The binder, an antibody Fv, covers a mostly helical face of a RelE/ParE family toxin from a type II toxin-antitoxin system of Campylobacterales. Everything said here about structures and binding comes from computational prediction, not measurement.

Target: MYRLEIADYAKSIIAKQNPKNQRLLQSKLDDLEQGNFSGDKALKGRHKGKFRKRAGDFRIIYLKSEEVLLVCVIHIGHRKDIYKD

Starting design: VH: DVQLQESGPSLVKPSQTLSLTCSVTGDSISSKYWSWIRKFPGNRLEYMGYVFLEPGTNYNPSLKSRISITRDTSKNQYYLDLNSVTTEDTATYYCANLNRNYWGQGTLVTVSA VL: DIVLTQSPATLSVTPGNSVSLSCRASQSVDNDLHWYQQKSHESPRLLIKYAKTLESGIPSRFSGSGSGTDFTLSINSVETEDFGMYFCQQADGDPITFGGGTKLEIK

Co-folded model of the target and the binder:
Amino acid sequence: MYRLEIADYAKSIIAKQNPKNQRLLQSKLDDLEQGNFSGDKALKGRHKGKFRKRAGDFRIIYLKSEEVLLVCVIHIGHRKDIYKD
Amino acid sequence: DVQLQESGPSLVKPSQTLSLTCSVTGDSISSKYWSWIRKFPGNRLEYMGYVFLEPGTNYNPSLKSRISITRDTSKNQYYLDLNSVTTEDTATYYCANLNRNYWGQGTLVTVSA
Amino acid sequence: DIVLTQSPATLSVTPGNSVSLSCRASQSVDNDLHWYQQKSHESPRLLIKYAKTLESGIPSRFSGSGSGTDFTLSINSVETEDFGMYFCQQADGDPITFGGGTKLEIK
Repeated sequence: MYRLEIADYAKSIIAKQNPKNQRLLQSKLDDLEQGNFSGDKALKGRHKGKFRKRAGDFRIIYLKSEEVLLVCVIHIGHRKDIYKD
Repeated sequence: DVQLQESGPSLVKPSQTLSLTCSVTGDSISSKYWSWIRKFPGNRLEYMGYVFLEPGTNYNPSLKSRISITRDTSKNQYYLDLNSVTTEDTATYYCANLNRNYWGQGTLVTVSA
Repeated sequence: DIVLTQSPATLSVTPGNSVSLSCRASQSVDNDLHWYQQKSHESPRLLIKYAKTLESGIPSRFSGSGSGTDFTLSINSVETEDFGMYFCQQADGDPITFGGGTKLEIK
């Protein structure tokens, strides 16, 4: 079981969603806490070291450390906007 | 070993506010959603609502004008307030987290004059 | 609200036999349908999540099938500890709703 840390901005995105999207996002975050990374994509380029989990139209961007069993969710956003700098 | 424990009065008079506490041990209530569910006489279950992130709550529309679910992360507790109760609110009340499959033992609350 | 209709209301079975319990939704809930067991004076116990996925620690004699509107919980070779109430629950629509339950009792 991983310890899950969620950045404040990501929390604010979840809080603004309708209830079904909140439950979907919570379910995907629960997958991360349980170590289920199946189907997630390792990002490349300037985002190297980050991972992406799909949640419907949303993308959850996270870092993970298997050594200390930690997942840090650093961003949640729509697929169109998630990679902008 | 996560445990949820409901506490509060077992008897409430009509028109009063039913107030319950859920104490959570073995896990933090931060960043998860926490629910209240009730079971009426006759085995009908009703999902009442949840609290998640501040200020994120979601309530069953049938209860929206009467229900409040709040939390205190420093005590690792969350709460149910149900206003203006009637005898139809007599039920066993459960605190729960459905995503994690956590359930309290349930507490029977009787609404009677 | 999405109505979940469970049938039969009561099912009598001799231990060792197999049974199927039905849950029908008033509109599609995709696979967001879950099955619980509840015995007298106990909290609900999750058996099957997302229509077909067996919860950890639940005996393999339990299985789920279906999608959309028609769902089935199957119990292969019922054991005496399986008697009690069974509820389906959906979380595709708001509010979350439960079915009316099926009572499984000894024949």

Numbering runs sequentially along each chain, not by an antibody scheme. Binder residues are marked heavy or light, and unmarked residues are the target's.

In the starting model, CDR-H2 lies against K11, I14, P19, Q22 and Q26. CDR-L3 meets the basic residues K20 and R23 with two aspartates, while heavy K32 and heavy R100 form salt bridges with E33.

## Variant 1: heavy 52 and 58

Two substitutions in CDR-H2, F to Y at position 52 and N to F at position 58, send computed binding sharply up. Heavy Y52 keeps the phenylalanine's packing on I14 and Q26, adds Q22, and hydrogen bonds to Q26. Tyrosine suits such a mixed patch, with a ring for the nonpolar surface and a hydroxyl for an amide. Heavy F58 rests on P19, as the asparagine did, but offers the proline an aromatic face.

Heavy Y50 now packs on P19 too, and heavy N99 hydrogen bonds to the backbone of R23. The credit cannot be divided from this comparison, and both substitutions are carried forward.

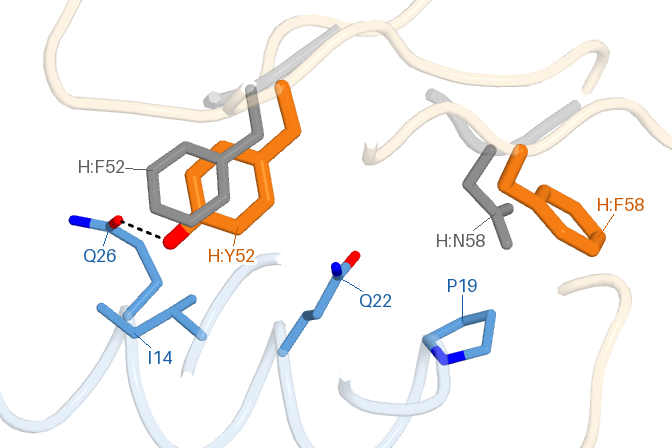
Heavy F to Y at position 52 and N to F at position 58 beside target I14, P19, Q22 and Q26, with old side chains gray, new ones orange and target residues blue. Each close-up shows one of several predicted models, with close polar atoms joined by dashes; the description keeps to bonds found in a majority of the models.

## Variant 2: heavy 58

With F to L at heavy position 58, computed binding goes down. Leucine still packs on P19, but heavy Y50 no longer does. Since this is the only substitution, the phenylalanine itself matters, probably because its flat ring fits the proline better and helps hold the nearby tyrosine against it. Heavy F58 stays.

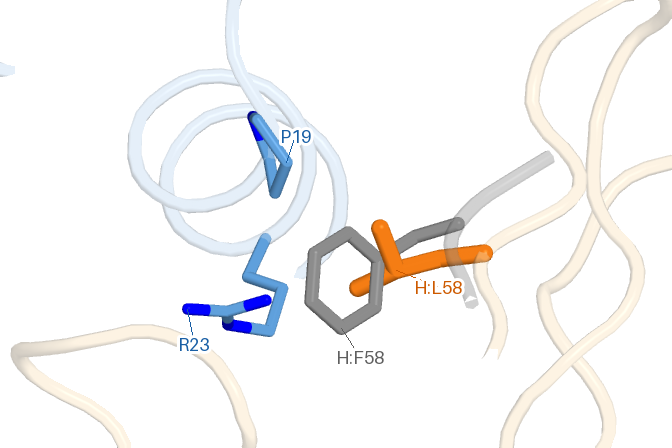
Heavy F to L at position 58, with target P19 and R23.

## Variant 3: heavy 52 and light 91

Y to N at heavy position 52 comes with A to P at light position 91, and computed binding falls steeply. No reliable complex is predicted, so only the old contacts offer clues. Asparagine is too small to replace the ring over I14, Q22 and Q26. Light A91, in CDR-L3, makes a backbone hydrogen bond to R23, and proline could distort that stretch of loop. Either might be responsible, and neither is kept.

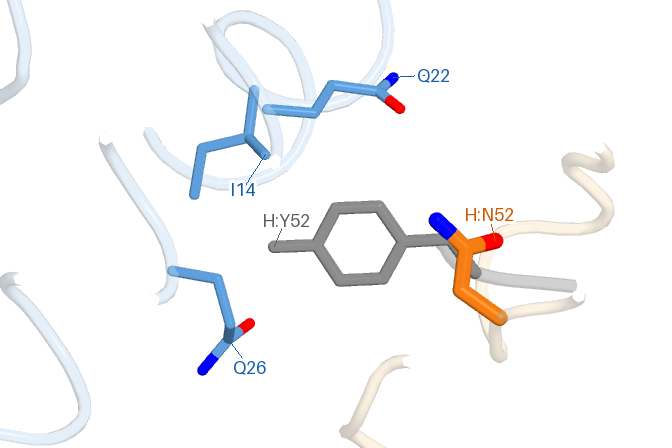
Heavy Y to N at position 52, with target I14, Q22 and Q26.

## Variant 4: heavy 33, 50 and 58, light 91

The heavy chain takes Y to K at position 33, Y to F at position 50 and F to L at position 58, and the light chain A to P at position 91. Computed binding goes far down, and the model cannot place the binder with confidence.

Lysine would bring a positive charge to where heavy Y33 packs on R23 and Q26. Phenylalanine lacks the hydroxyl that heavy Y50 can offer Q22, and the leucine has already proved unfavorable alone. With the proline present too, no single cause can be picked out. The set is discarded.

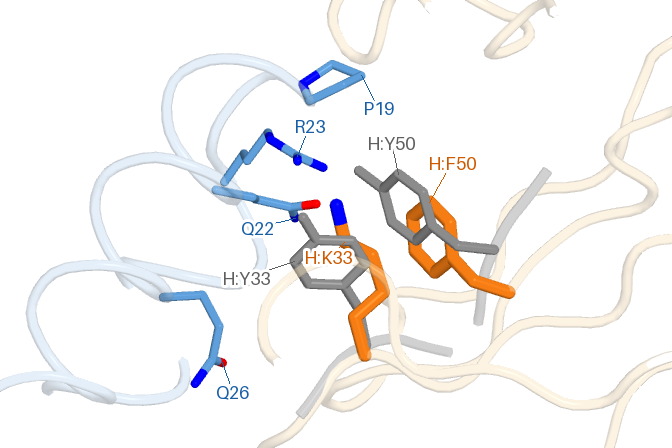
Heavy Y to K at position 33 and Y to F at position 50, with target P19, Q22, R23 and Q26.

## Variant 5: heavy 52 and 53

Computed binding goes down when Y to L at heavy position 52 is paired with L to F at heavy position 53. Heavy L52 only grazes I14 and Q26, giving up the tyrosine's packing and hydrogen bond. Heavy F53 covers K11 and I14, just as the leucine did. The loss at heavy 52 looks the likelier cause, and the best design so far is unchanged.

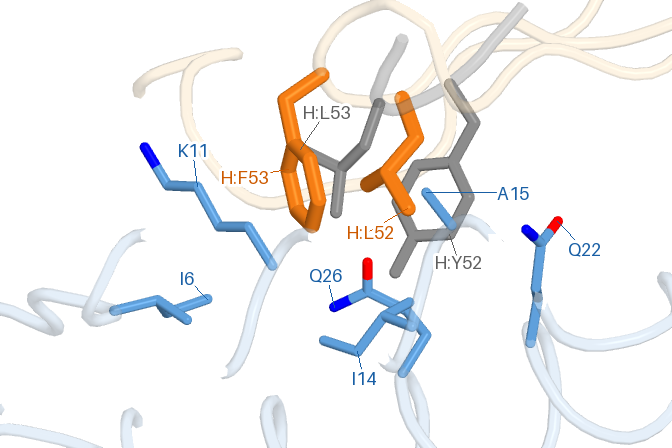
Heavy Y to L at position 52 and L to F at position 53, with target I6, K11, I14, A15, Q22 and Q26.

## Variant 6: heavy 33

A single substitution in CDR-H1, Y to I at position 33, takes computed binding up by a wide margin. Heavy I33 packs on R23 and Q26, as the tyrosine did, and also reaches Q22, while heavy K32 stops packing on Q26. Those modest shifts hardly explain so large a gain. Perhaps a compact, branched side chain fits more comfortably against the aliphatic parts of these long polar residues. This becomes the best design so far.

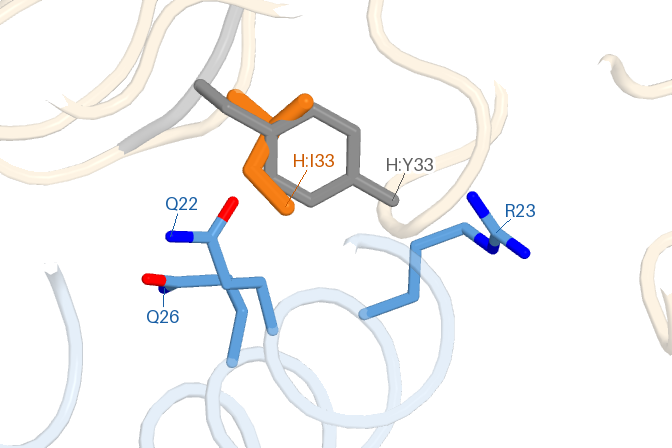
Heavy Y to I at position 33, with target Q22, R23 and Q26.

## Variant 7: light 93

G to S at light position 93 leaves computed binding about level. The glycine only brushes R23, and the serine makes no consistent contact, so there seems little at stake here. The glycine is retained.

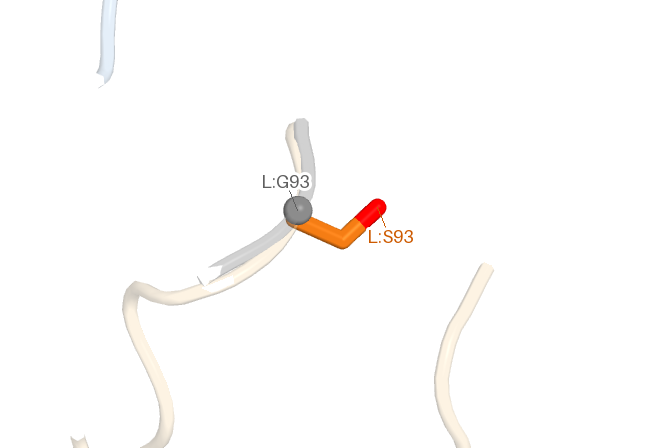
Light G to S at position 93, with no target residue close enough to be drawn.

## Variant 8: heavy 54 and light 91

E to I at heavy position 54, together with A to Q at light position 91, brings computed binding down. Heavy E54 had only a glancing contact with A15, and the isoleucine finds no stable partner. Light Q91 preserves the backbone hydrogen bond to R23, and light D94 even gains one to the backbone of K20. The contacts do not account for the decline. Both substitutions are left behind.

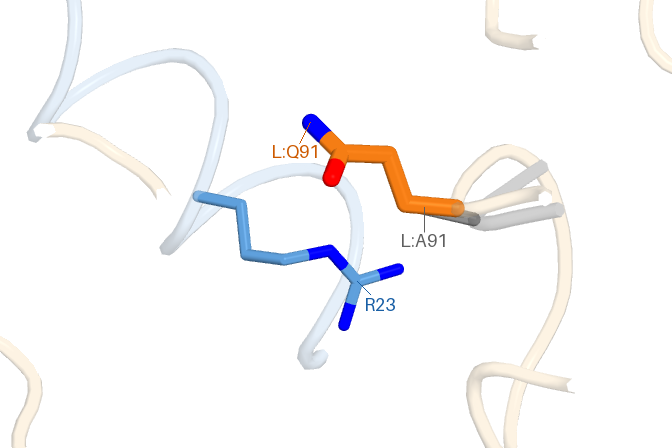
Light A to Q at position 91, with target R23.

## Variant 9: heavy 31, 50, 53 and 58

This variant carries S to A at position 31, Y to V at position 50, L to Y at position 53 and F to L at position 58, all heavy. Computed binding drops a long way. Heavy A31 remains marginal, like the serine, and heavy L58 still meets P19. Heavy V50, however, loses both the packing on P19 and the hydrogen bond to Q22. Heavy Y53 keeps K11 but trades I14 for S12 and A15.

Unchanged residues are affected as well: heavy Y52 picks up A15 but loses Q22 and its hydrogen bond to Q26, and heavy I33 leaves R23. This suggests that the binder has shifted on the helical face. Nothing is carried forward.

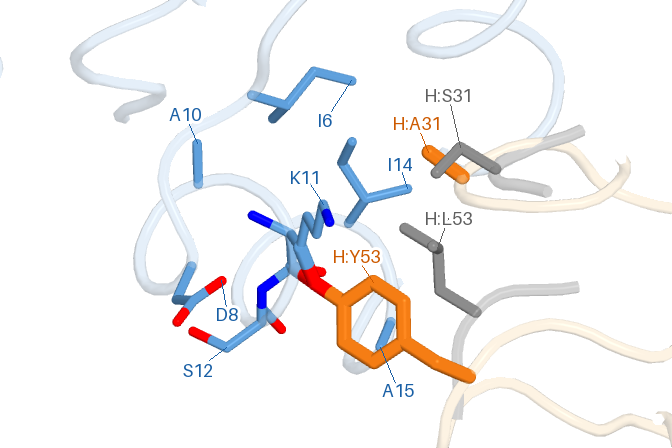
Heavy L to Y at position 53 and S to A at position 31, with target I6, D8, A10, K11, S12, I14 and A15.

## Variant 10: heavy 52 and 99

For Y to W at heavy position 52 with N to D at heavy position 99, computed binding goes down sharply. Tryptophan covers more of the target, adding L25 and L29, but makes no hydrogen bond to Q26. In CDR-H3, heavy D99 loses the asparagine's bond to the R23 backbone and sits on S27, near the like charge of D30.

Heavy K32 gains a salt bridge to D30 and heavy P55 reaches A15, while heavy L53 leaves K11 and heavy R100 stops packing on D30. The added contacts apparently cannot offset lost hydrogen bonds and charge repulsion, and the pair is set aside.

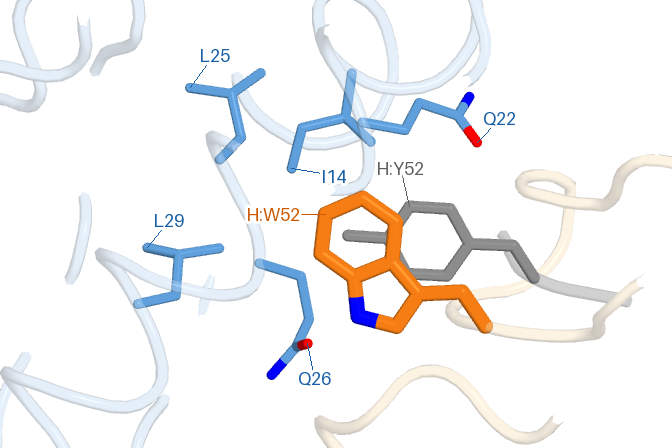
Heavy Y to W at position 52, with target I14, Q22, L25, Q26 and L29.

## Variant 11: heavy 32, 52 and 53, light 94

Here the heavy chain has K to Y at position 32, Y to I at position 52 and L to D at position 53, and the light chain D to P at position 94. Computed binding goes far down, with no trustworthy pose to inspect. The substitutions remove the charges that paired with E33 and R23, take away the ring over Q26, and put a carboxylate where leucine packed on K11 and I14. Any of these could hurt, and none is adopted.

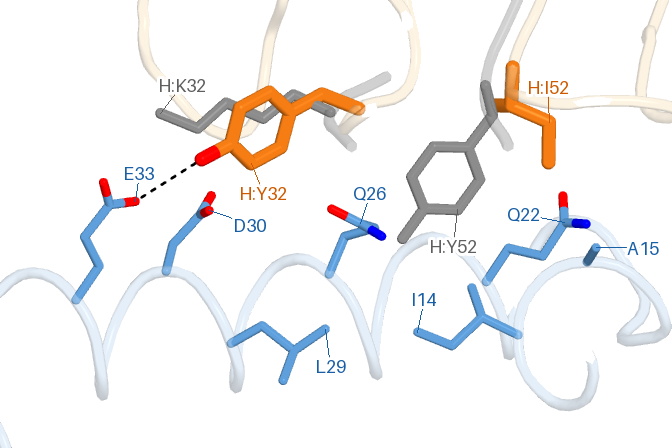
Heavy Y to I at position 52 and K to Y at position 32, with target I14, A15, Q22, Q26, L29, D30 and E33.

## Variant 12: heavy 31, 53, 54 and 56

With S to N at position 31, L to I at position 53, E to L at position 54 and G to N at position 56, all heavy, computed binding goes up. Heavy N31 packs on I6 and makes a backbone hydrogen bond to Q26, where the serine made only slight contact. Heavy I53 adds A15 to the leucine's K11 and I14. Heavy L54 lies across K11, S12 and A15, which the glutamate scarcely reached. Heavy N56, replacing a glycine with no lasting contact, packs on A15 and hydrogen bonds to Q22. Heavy N99 also gains packing on Q26.

The likely benefit is fuller coverage around A15, whose small methyl group allows close approach. Yet isoleucine at heavy 54 found no steady contact in variant 8, so hydrophobicity alone seems insufficient. All four are carried forward, with their separate contributions unknown.

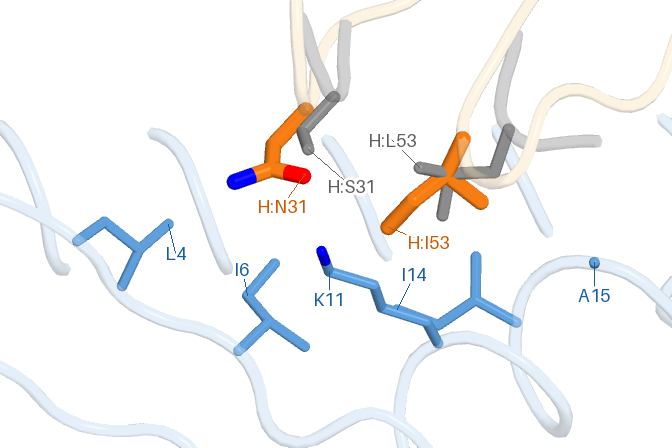
Heavy L to I at position 53 and S to N at position 31, with target L4, I6, K11, I14 and A15.

## Variant 13: heavy 50 and 52

Y to R at heavy position 50 and Y to F at heavy position 52 produce a large fall in computed binding. Heavy R50 hardly reaches P19 and Q22, and its charge may be unwelcome near a basic part of the target. Heavy F52 holds I14 and Q22 but loses Q26. Although heavy I33 gains a backbone hydrogen bond to Q26, heavy F58 comes off P19 and light I96 off R23. As in variant 2, heavy 50 and 58 appear to support each other on the proline. Both tyrosines stay.

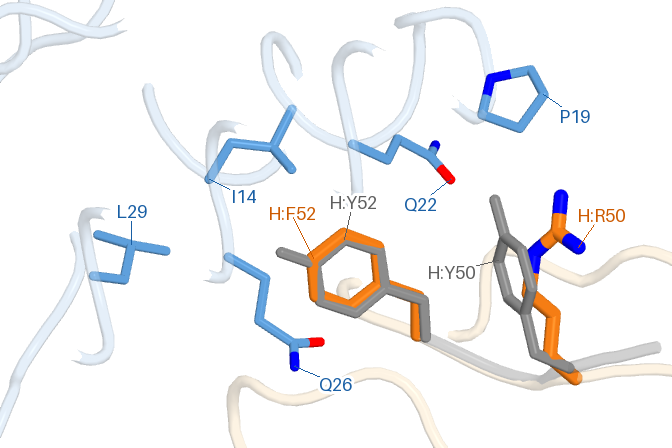
Heavy Y to F at position 52 and Y to R at position 50, with target I14, P19, Q22, Q26 and L29.

## Variant 14: heavy 32, 52 and 56, light 94

The heavy substitutions K to Q at position 32, Y to T at position 52 and N to Y at position 56 join D to L at light position 94. Computed binding goes steeply down, and the binder's placement is too uncertain to read. The charged partners of E33 and R23 at heavy 32 and light 94 are again removed, along with the ring at heavy 52. Tyrosine may also be too bulky where heavy N56 fitted against A15 and Q22. The best design so far stands.

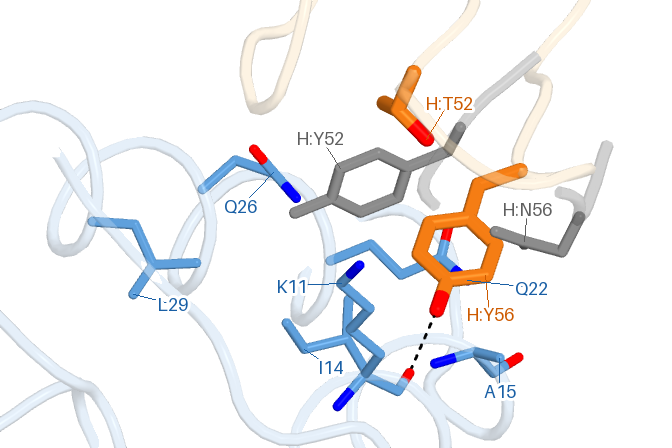
Heavy N to Y at position 56 and Y to T at position 52, with target K11, I14, A15, Q22, Q26 and L29.

## Variant 15: light 92

After D to E at light position 92, computed binding is essentially unchanged. Glutamate keeps the salt bridge to K20 and adds some packing against it. The flexible lysine can presumably accommodate either length of acid, and the aspartate is kept.

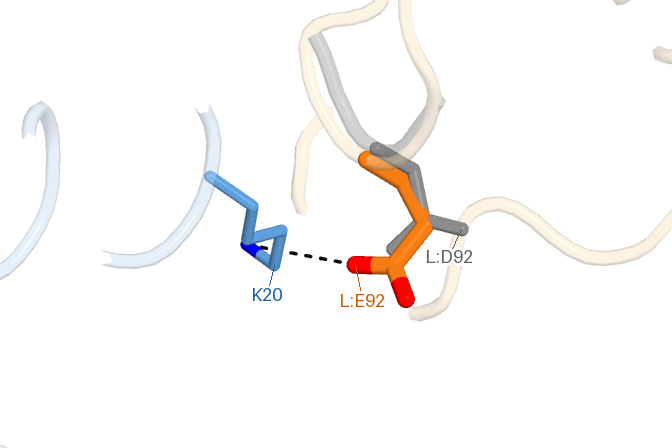
Light D to E at position 92, with target K20.

## What the predictions favor

The best design overall is variant 12, which includes the substitutions of variants 1 and 6. Its interface is confidently modelled, and its computed binding is far above that of the start.

Final design: VH: DVQLQESGPSLVKPSQTLSLTCSVTGDSISNKIWSWIRKFPGNRLEYMGYVYILPNTFYNPSLKSRISITRDTSKNQYYLDLNSVTTEDTATYYCANLNRNYWGQGTLVTVSA VL: DIVLTQSPATLSVTPGNSVSLSCRASQSVDNDLHWYQQKSHESPRLLIKYAKTLESGIPSRFSGSGSGTDFTLSINSVETEDFGMYFCQQADGDPITFGGGTKLEIK

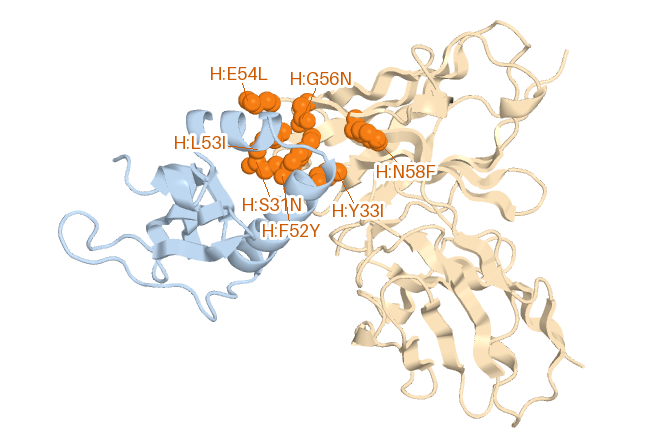
The whole final complex, with the target pale blue, the binder pale orange and side chains that differ from the start as orange spheres.

The predictions favor an aromatic core in CDR-H2: heavy Y52 over I14, Q22 and Q26, and heavy Y50 and heavy F58 on P19, with the tyrosines hydrogen bonding to the two glutamines. Every variant replacing either tyrosine lowers computed binding, though always alongside other changes. Single substitutions support phenylalanine over leucine at heavy 58 and isoleucine over tyrosine at heavy 33. Around this core, the preferred set is aliphatic side chains at heavy 53 and 54 against K11 and A15, with asparagines at heavy 31 and 56.

At the edges, the favored design matches the target's charges: heavy K32 and heavy R100 face the acidic D30 and E33 patch, and acids at light 92 and 94 face K20 and R23. Light 92 tolerates either acid, and light 93 either glycine or serine. The predictions argue against losing the core rings or their hydrogen bonds, even for a larger contact area. Less certainly, since these changes never came alone, they also discourage removing the salt bridges, placing an acid near D30 or a base near R23, and putting proline at light 91.